# Shaping a minibinder against ribonuclease VapC

Our target is VapC, a bacterial ribonuclease. The binding site is a mostly helical surface, where aromatic and aliphatic side chains form a hydrophobic patch with a polar rim.

Here is the target: MENRRILIDTSILIDYYRKKDKEKTLLYKLIQNYKLSISTITEFEYIVGFQNKDLDFGYSFLKFVEILDFDSNCVRVSRRIYNDLKKENKLIELPDIFIAATALSNNLKLATFNIQHFERIKELNLIKSL

And here is our starting minibinder, 94 residues long: MSEAERAERIAKAAQKILNPALKAEKNDEEVKEVVKETLREIKDDLSDMSSIDSSTGLQIFLSLMQIIEDDNIDPEIVELAESIIEDLQKLVRR

Predicted complex (target, then binder):
């Protein structure tokens, strides 16, 4: 059975890693109903964030998620988001713009705890809880 | 049974043994043996499969990693869980 796809960002992964009760995390709930994907921006943040200790979980996890390239369409979408936010004096960090562009380019919902930044992008469909 | 149904059964089995595996006292050999038995069944089931979808694979992976990351788990249970994860990674279909 094909699952609906969803994009997650680093905040979802950090929450899972830090919580003792893994079954109560949003990540664990999302995997019940969605095929998970991440942007290459999130891939980079994830790899850097594990610091060089034994990373069996880190690299093994990546084998189970779809990694979505940041292609030319993502660039065009990023430019539109950037310009819209700049015109309204509501700019957010470029990595968040790129993550949002990845979600929009692939017609995906974005699961994140970073609501303050992403809600400024009105066309973006956000998931903050289930 | 289809491979998709088999994969879902494996994911449920891994989830069901999670609390017993994490909560078993060092001297609770009956609970530990049930957990080991279930893991061996999971490994046998995987050996007959050609692929597993990434969503179901991730569910299995996350359940087993909780066991592996707990410092207080019977080493044989950890070894079985690690062996299953190795097989699972070869089967995952993105």
């Amino acid at each position: 059975m094909e699952n609906r796809r969803i994009l997650i960002d680093t905040s979802i992964l950090i929450d899972y890693y830090r919580k003792k009760d893994k079954e109560k995390t949003l990540l664990y709930k999302l995997i019940q109903n969605y095929k998970l994907s991440i942007s290459t921006i999130t891939e980079f943040e994830y790899i850097v964030g594990f610091q060089n200790k034994d990373l069996d979980f880190g690299y093994s996890f990546l084998k189970f998620v779809e990694i979505l390239d940041f292609d030319s369409n993502c660039v065009r979408v990023s430019r539109r988001i950037y310009n819209d936010l700049k015109k309204e004096n509501k700019l957010i960090e470029l990595p968040d713009i790129f993550i949002a562009a990845t979600a929009l380019s692939n017609n995906l919902k974005l699961a994140t705890f970073n609501i303050q930044h992403f809600e400024r992008i009105k066309e973006l469909n956000l998931i903050k809880s289930l | 049974m289809s491979e998709a149904e088999r994969a879902e059964r494996i994911a449920k089995a891994a989830q069901k043994i999670l609390n017993p595996a994490l909560k078993a006292e060092k001297n609770d050999e009956e609970v530990k043996e049930v957990v080991k038995e279930t893991l061996r069944e999971i490994k046998d089931d995987l050996s007959d499969m050609s692929s597993i979808d990434s969503s179901t694979g991730l569910q299995i992976f996350l359940s087993l990693m909780q066991i592996i990351e707990d410092d207080n788990i019977d080493p044989e249970i950890v070894e079985l869980a690690e062996s299953i994860i190795e097989d699972l990674q070869k089967l995952v279909r993105r």

Every structure and outcome here is computed, and nothing is measured experimentally. Each round begins from the best design so far, and replacements are always in the binder.

## Round 1: Leu58 to His, Glu69 to Trp

We begin in helix 3, where Leu58 nestles among target Ile31, Leu36, Phe61 and Phe64, and Glu69 grazes target Phe57. With histidine and tryptophan in their places, the design ranks far lower, and no reliable complex emerges. A polar histidine may suit that oily patch poorly, though the tryptophan could also contribute.

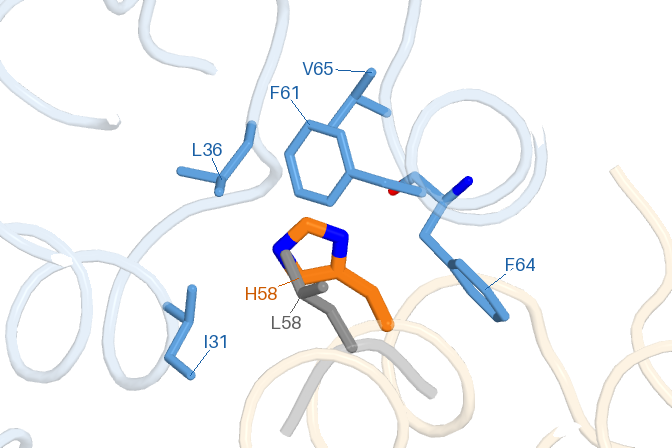
Leu58 to His, with the old side chain gray, the new one orange, and target residues including Ile31, Leu36, Phe61 and Phe64 blue. In every panel, a dashed line is a polar contact in that particular model; the description keeps to bonds found in a majority of the models.

## Round 2: Ser55 to Pro, Phe61 to Val

In the same helix, Ser55 hydrogen-bonds to the target backbone at Ile31 and Tyr34, while binder Phe61 lies against target Phe57, Ser60, Phe61 and Phe64. Substituting proline and valine is predicted to be severely damaging. The binder's placement becomes uncertain, plausibly because it loses both a hydroxyl and a broad aromatic face.

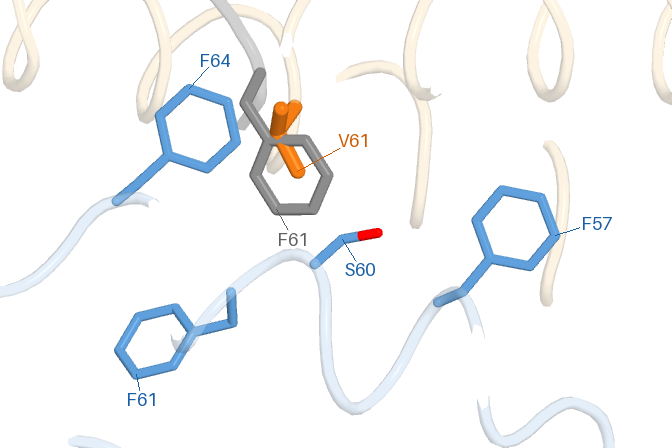
Binder Phe61 to Val, beside target Phe57, Ser60, Phe61 and Phe64.

## Round 3: Leu18 to Tyr, Leu88 to Pro

Leu18 in helix 1, just reaching target Glu23, becomes tyrosine. Leu88 in helix 4, resting on target Phe64, becomes proline. The modelled interface deteriorates sharply. The new residues only brush target Lys20 and Lys63, respectively, and despite gains elsewhere, binder Gln89 loses its hydrogen bonds to target Ser60 and Lys63. Proline probably distorts helix 4.

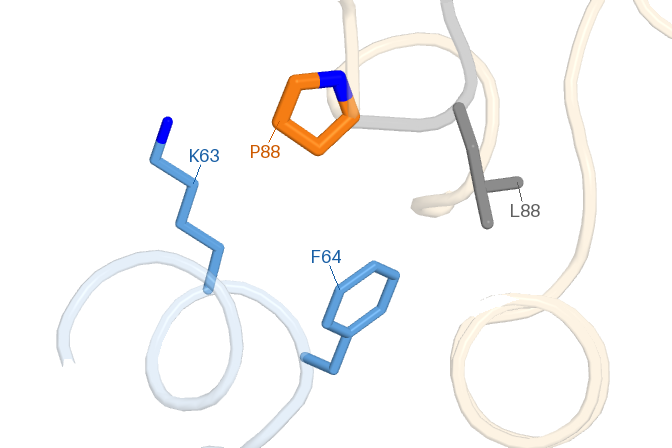
Leu88 to Pro, near target Lys63 and Phe64.

## Round 4: Gln59 to Leu, Phe61 to Ile

Gln59 in helix 3 touches target Ile31 and hydrogen-bonds to its backbone. It becomes leucine, while binder Phe61, on the aromatic patch, becomes isoleucine. Predicted affinity is lower. Leu59 meets target Tyr28 and Ile31 without that bond, and Ile61 keeps only target Ser60 and Phe64. Either loss could explain the decline.

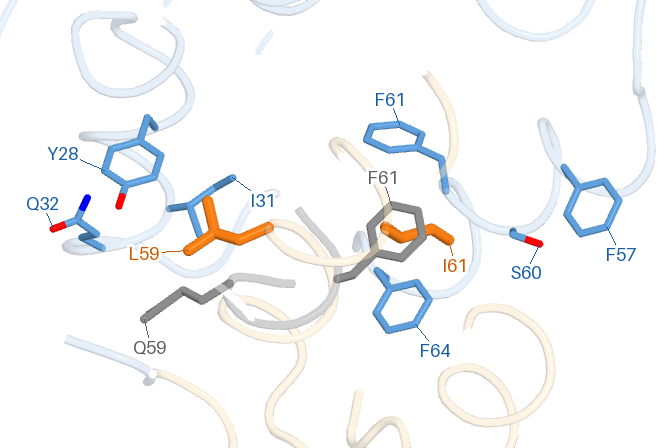
Binder Gln59 to Leu and Phe61 to Ile, with target Tyr28, Ile31, Phe57 and Phe64.

## Round 5: Phe61 to Ile, Val92 to Phe

Isoleucine again replaces binder Phe61, now alongside phenylalanine at Val92, a loop residue that also contacts target Phe64. This pair ranks far lower and yields no dependable arrangement. Apparently a ring added in the loop cannot make up for one removed from the centre.

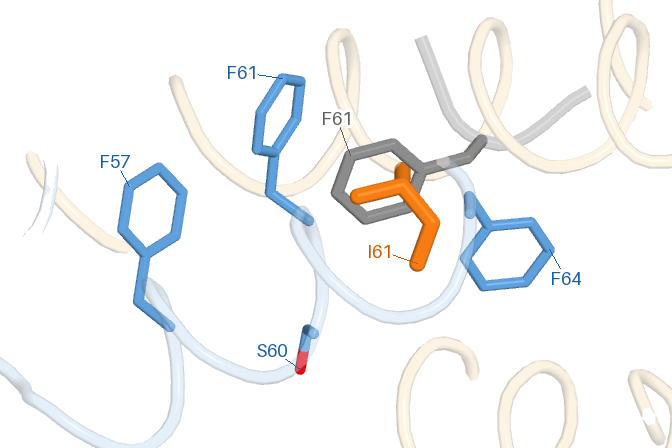
Binder Phe61 to Ile, facing target Phe57, Ser60, Phe61 and Phe64.

## Round 6: Ser63 to Met, Glu69 to Val

In helix 3, Ser63 has no lasting target contact and Glu69 only skims target Phe57. With methionine and valine there, predicted affinity is much lower. The binder cannot be placed with confidence, which those sparse contacts do not explain.

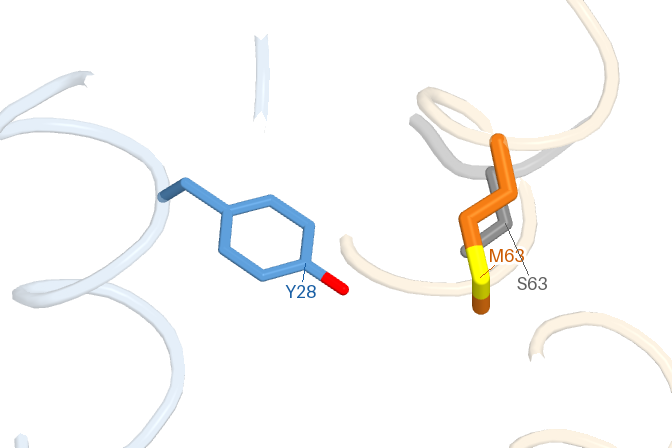
Ser63 to Met, shown with target Tyr28.

## Round 7: Leu58 to Trp, Glu69 to Asp

Now Leu58, among its hydrophobic partners, grows to tryptophan, and peripheral Glu69 shortens to aspartate. The combination is predicted to be highly damaging, leaving no trustworthy binding geometry. Tryptophan may be too bulky for the space leucine fills, although its effect is not isolated.

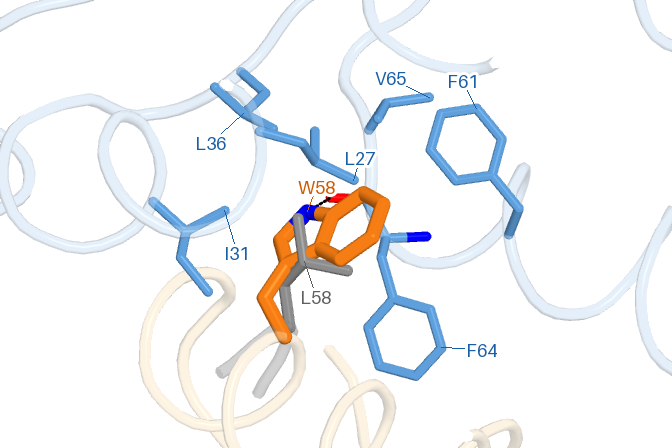
Leu58 to Trp, among target Leu27, Ile31, Leu36, Phe61 and Phe64.

## Round 8: Phe61 to Ile, Leu62 to Ala

Binder Leu62, in helix 3, leans on target Tyr16 and Phe57. It shrinks to alanine as its aromatic neighbour Phe61 becomes isoleucine. The design ranks far lower, with no convincing docked structure. Trimming adjacent side chains probably leaves too little to cover the target's rings.

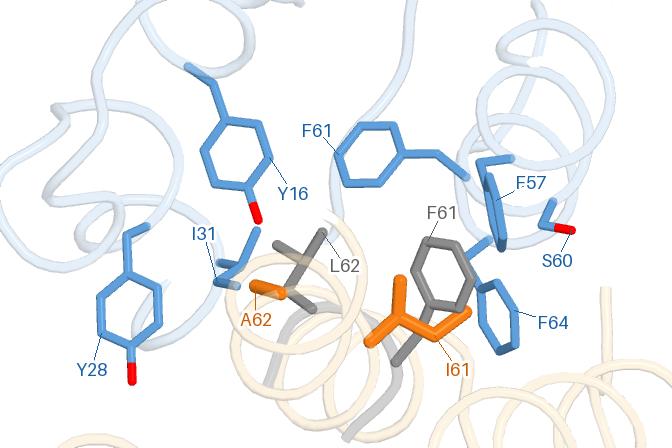
Binder Phe61 to Ile and Leu62 to Ala, opposite target Tyr16, Phe57, Phe61 and Phe64.

## Round 9: Gln15 to Asn, Leu62 to Glu

Gln15 in helix 1, lightly touching target Glu23 and Tyr28, becomes asparagine, and binder Leu62 becomes glutamate. The modelled interface deteriorates. Asn15 grazes target Tyr28. Glu62 hydrogen-bonds to target Tyr16 and contacts Tyr28 and Ile31, but gives up Phe57. The new bond may not repay the cost of placing a charge among hydrophobic groups.

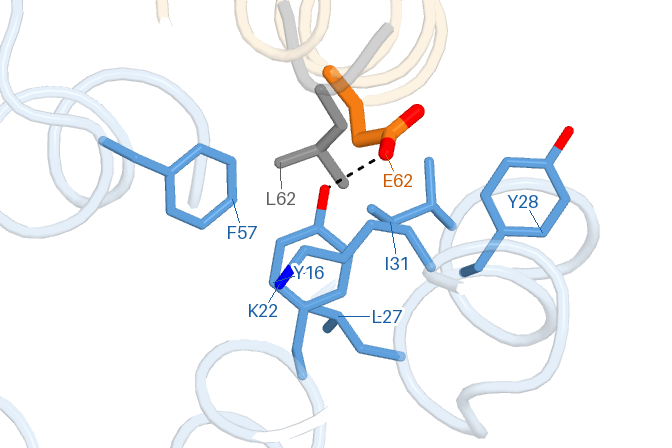
Binder Leu62 to Glu, with target Tyr16, Tyr28, Ile31 and Phe57.

## Round 10: Met65 to Gln, Arg94 to Lys

Met65 in helix 3 sits against target Phe57, while the terminal Arg94 brushes target Lys35, Leu62, Lys63 and Val65. Glutamine and lysine are predicted to be tolerated, with essentially no change. Gln65 still reaches Phe57, perhaps because its length resembles methionine's. Lys94 contacts target Lys63 and bonds through its own backbone to target Lys35. We keep the starting design.

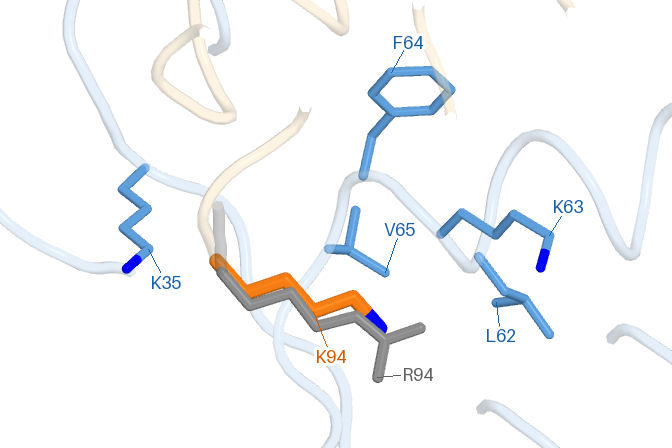
Arg94 to Lys, beside target Lys35, Lys63 and Val65.

## Round 11: Gly57 to Val, Gln66 to Thr

Within helix 3, Gly57 scarcely reaches target Phe64, and Gln66 lies against target Lys22. Introducing valine and threonine makes predicted affinity far lower, and the bound arrangement is unresolved. Both side chains branch near the backbone, which may weaken the helix, and valine may also lack room.

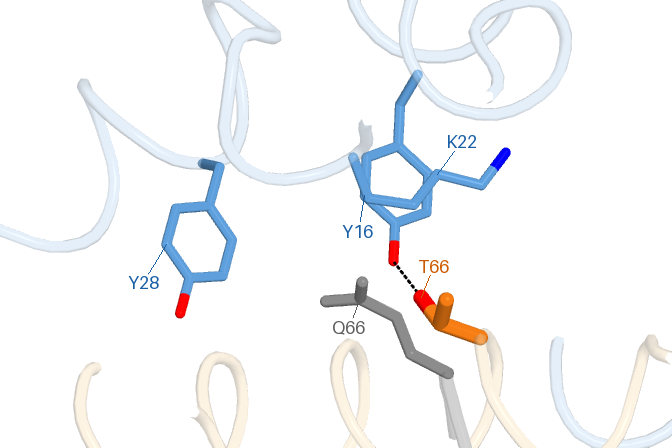
Gln66 to Thr, near target Tyr16, Lys22 and Tyr28.

## Round 12: Gln59 to Arg, Arg94 to Gln

Gln59, bonded to the backbone of target Ile31, becomes arginine, and the loosely engaged Arg94 becomes glutamine. The design ranks higher and becomes the best design so far.

Arg59 stays against target Ile31 but now hydrogen-bonds to target Gln32. Gln94 bonds to the target backbone at Lys63 and Val65, and binder Ser55 settles against target Lys35, although binder Gln89 loses its bond to Lys63. Arginine's reach and glutamine's ability to both donate and accept hydrogen bonds plausibly suit this polar rim, but we cannot divide the credit.

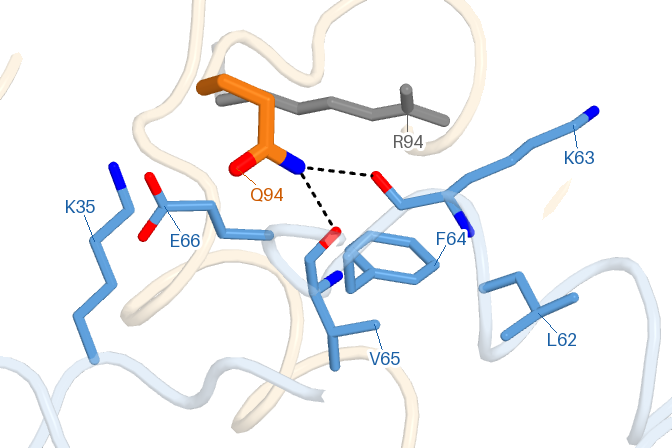
Arg94 to Gln, alongside target Lys35, Lys63 and Val65.

## Round 13: Glu69 to Leu, Val92 to Leu

With Arg59 and Gln94 carried forward, leucine replaces both Glu69, at the edge of target Phe57, and Val92, on target Phe64. The result ranks far lower, without a reliable complex. Every pair that alters Glu69 has fared this badly, so it may matter beyond its faint contact, though another replacement always accompanies it.

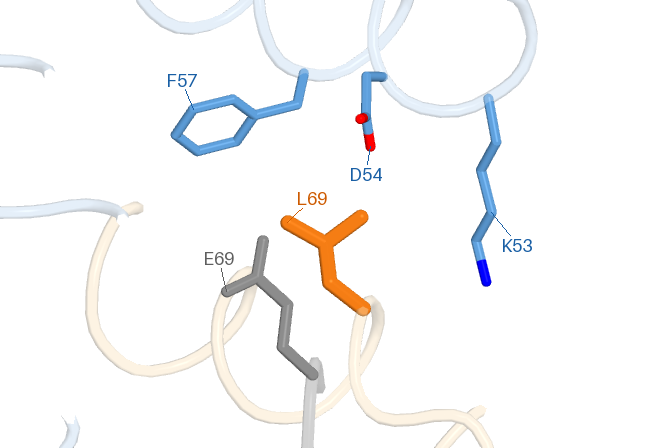
Glu69 to Leu, with target Lys53, Asp54 and Phe57.

## Round 14: Ser55 to Pro, Gly57 to Arg

Ser55, now against target Lys35, becomes proline, and Gly57, grazing target Phe64, becomes arginine. Predicted affinity is much lower, and the binder's position is unclear. Proline could disturb the local backbone, or arginine could crowd the aromatic patch.

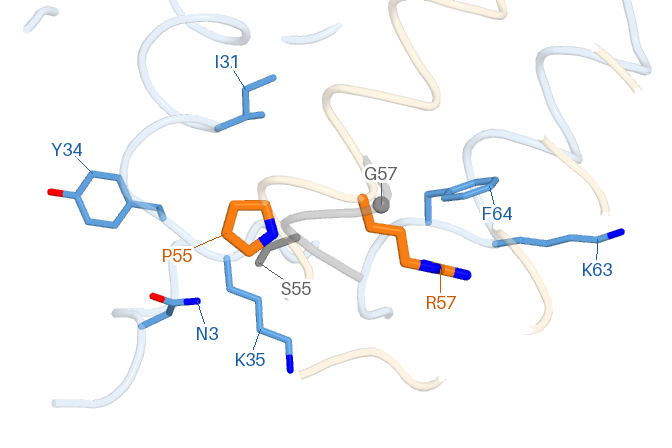
Ser55 to Pro and Gly57 to Arg, near target Ile31, Tyr34, Lys35 and Phe64.

## Round 15: Ser55 to Ala, Gln89 to Lys

This time Ser55, beside target Lys35, becomes alanine. Gln89 in helix 4, which hydrogen-bonds to target Ser60 and contacts Lys63 and Phe64, becomes lysine. The modelled interface improves, and both replacements join the best design so far.

Ala55 touches target Asn3 as well as Lys35. Lys89 preserves glutamine's contacts and adds packing against target Ser60. Alanine's preference for helices and lysine's long, flexible stem may each help.

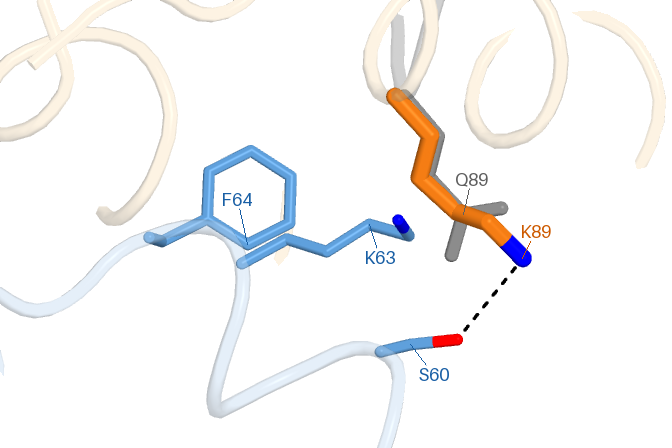
Gln89 to Lys, facing target Ser60, Lys63 and Phe64.

## Round 16: Glu25 to Gly, Asp53 to Glu

Two loop residues without persistent target contacts, Glu25 and Asp53, become glycine and glutamate. Predicted affinity is about the same, and neither replacement is kept. Gly25 stays clear of the target and Glu53 merely brushes target Lys35, suggesting that both contribute little directly.

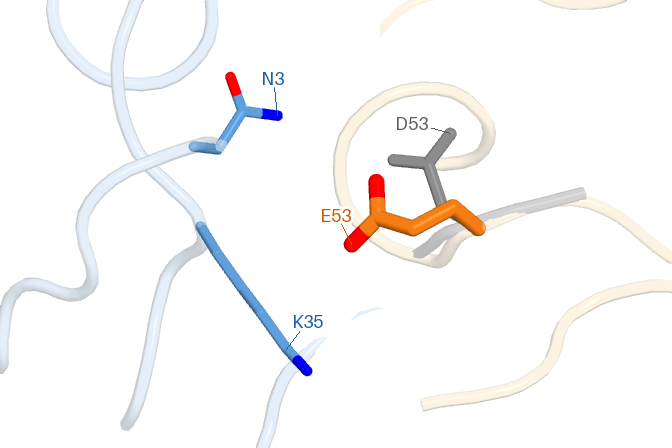
Asp53 to Glu, near target Asn3 and Lys35.

## Round 17: Gln15 to Asn, Leu62 to Ser

In the best design so far, Gln15 hydrogen-bonds to target Tyr28, and binder Leu62 still covers target Tyr16 and Phe57. With asparagine and serine, the modelled interface deteriorates greatly. Asn15 only skims target Glu23. Ser62 bonds to target Tyr16 and touches Tyr28 but loses Phe57, while binder Ala55 and Leu58 shed contacts too. Again, a polar bond seems a poor substitute for leucine's packing.

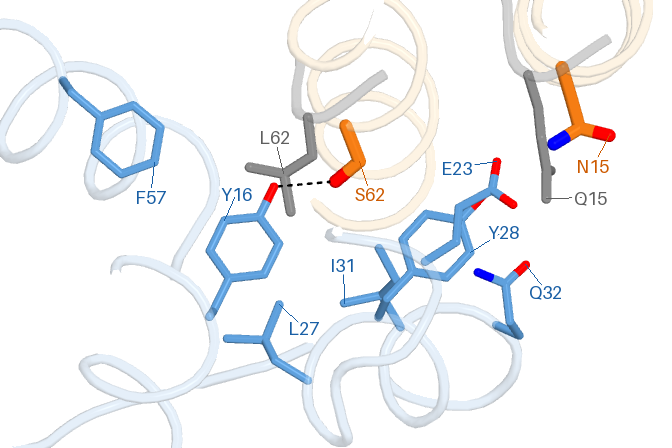
Binder Gln15 to Asn and Leu62 to Ser, with target Tyr16, Glu23, Tyr28 and Phe57.

## Round 18: Gln15 to Ala, Leu58 to Val

Alanine replaces Gln15, the partner of target Tyr28, and valine replaces Leu58 in its hydrophobic pocket. This design ranks lower. Ala15 has no stable contact, and Val58 retains target Ile31, Phe61 and Phe64 but misses Leu36. The lost hydrogen bond, the shorter reach or both may be responsible.

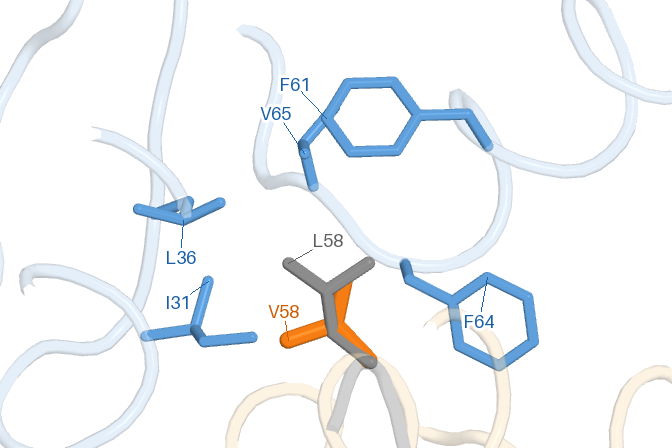
Leu58 to Val, among target Ile31, Leu36, Phe61 and Phe64.

## The design with Ala55, Arg59, Lys89 and Gln94

The best design overall comes from round 15 and carries Ser55 to Ala, Gln59 to Arg, Gln89 to Lys and Arg94 to Gln. It ranks far higher than the start, and its interface is predicted with confidence.

Here is its sequence: MSEAERAERIAKAAQKILNPALKAEKNDEEVKEVVKETLREIKDDLSDMSSIDSATGLRIFLSLMQIIEDDNIDPEIVELAESIIEDLKKLVRQ

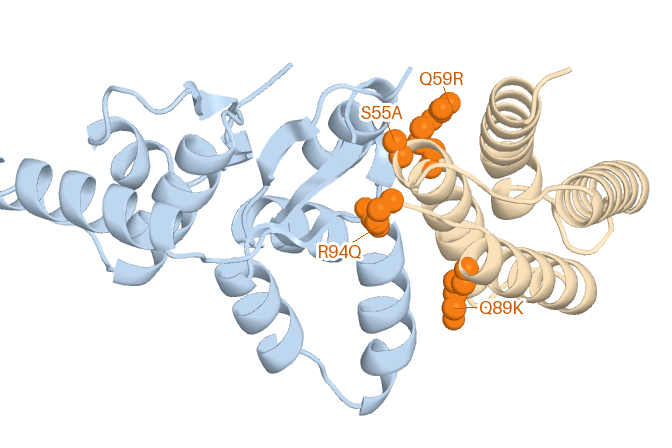
The final complex, with the target pale blue, the binder pale orange and side chains that differ from the start as orange spheres.

So what does VapC want from a binder? The predictions favor a hydrophobic centre on helix 3: leucine at 58 reaching target Ile31 and Leu36, phenylalanine at 61 across target Phe57, Phe61 and Phe64, and leucine at 62 against target Tyr16 and Phe57. Binder Ser54, Leu88 and Val92 help surround Phe64, while position 65 appears to accept methionine or glutamine.

Around that centre, they favor a small alanine at 55 and long polar side chains that form hydrogen bonds: Gln15 to target Tyr28, Arg59 to target Gln32, Lys89 to target Ser60, and Gln94 to the target backbone.

Because the replacements come in pairs, the cautions for single positions are inferences. Still, the predictions argue against shrinking the central side chains or making them polar, adding bulk at 57, 58 or 92, replacing Glu69, and putting proline into the helices that meet the target.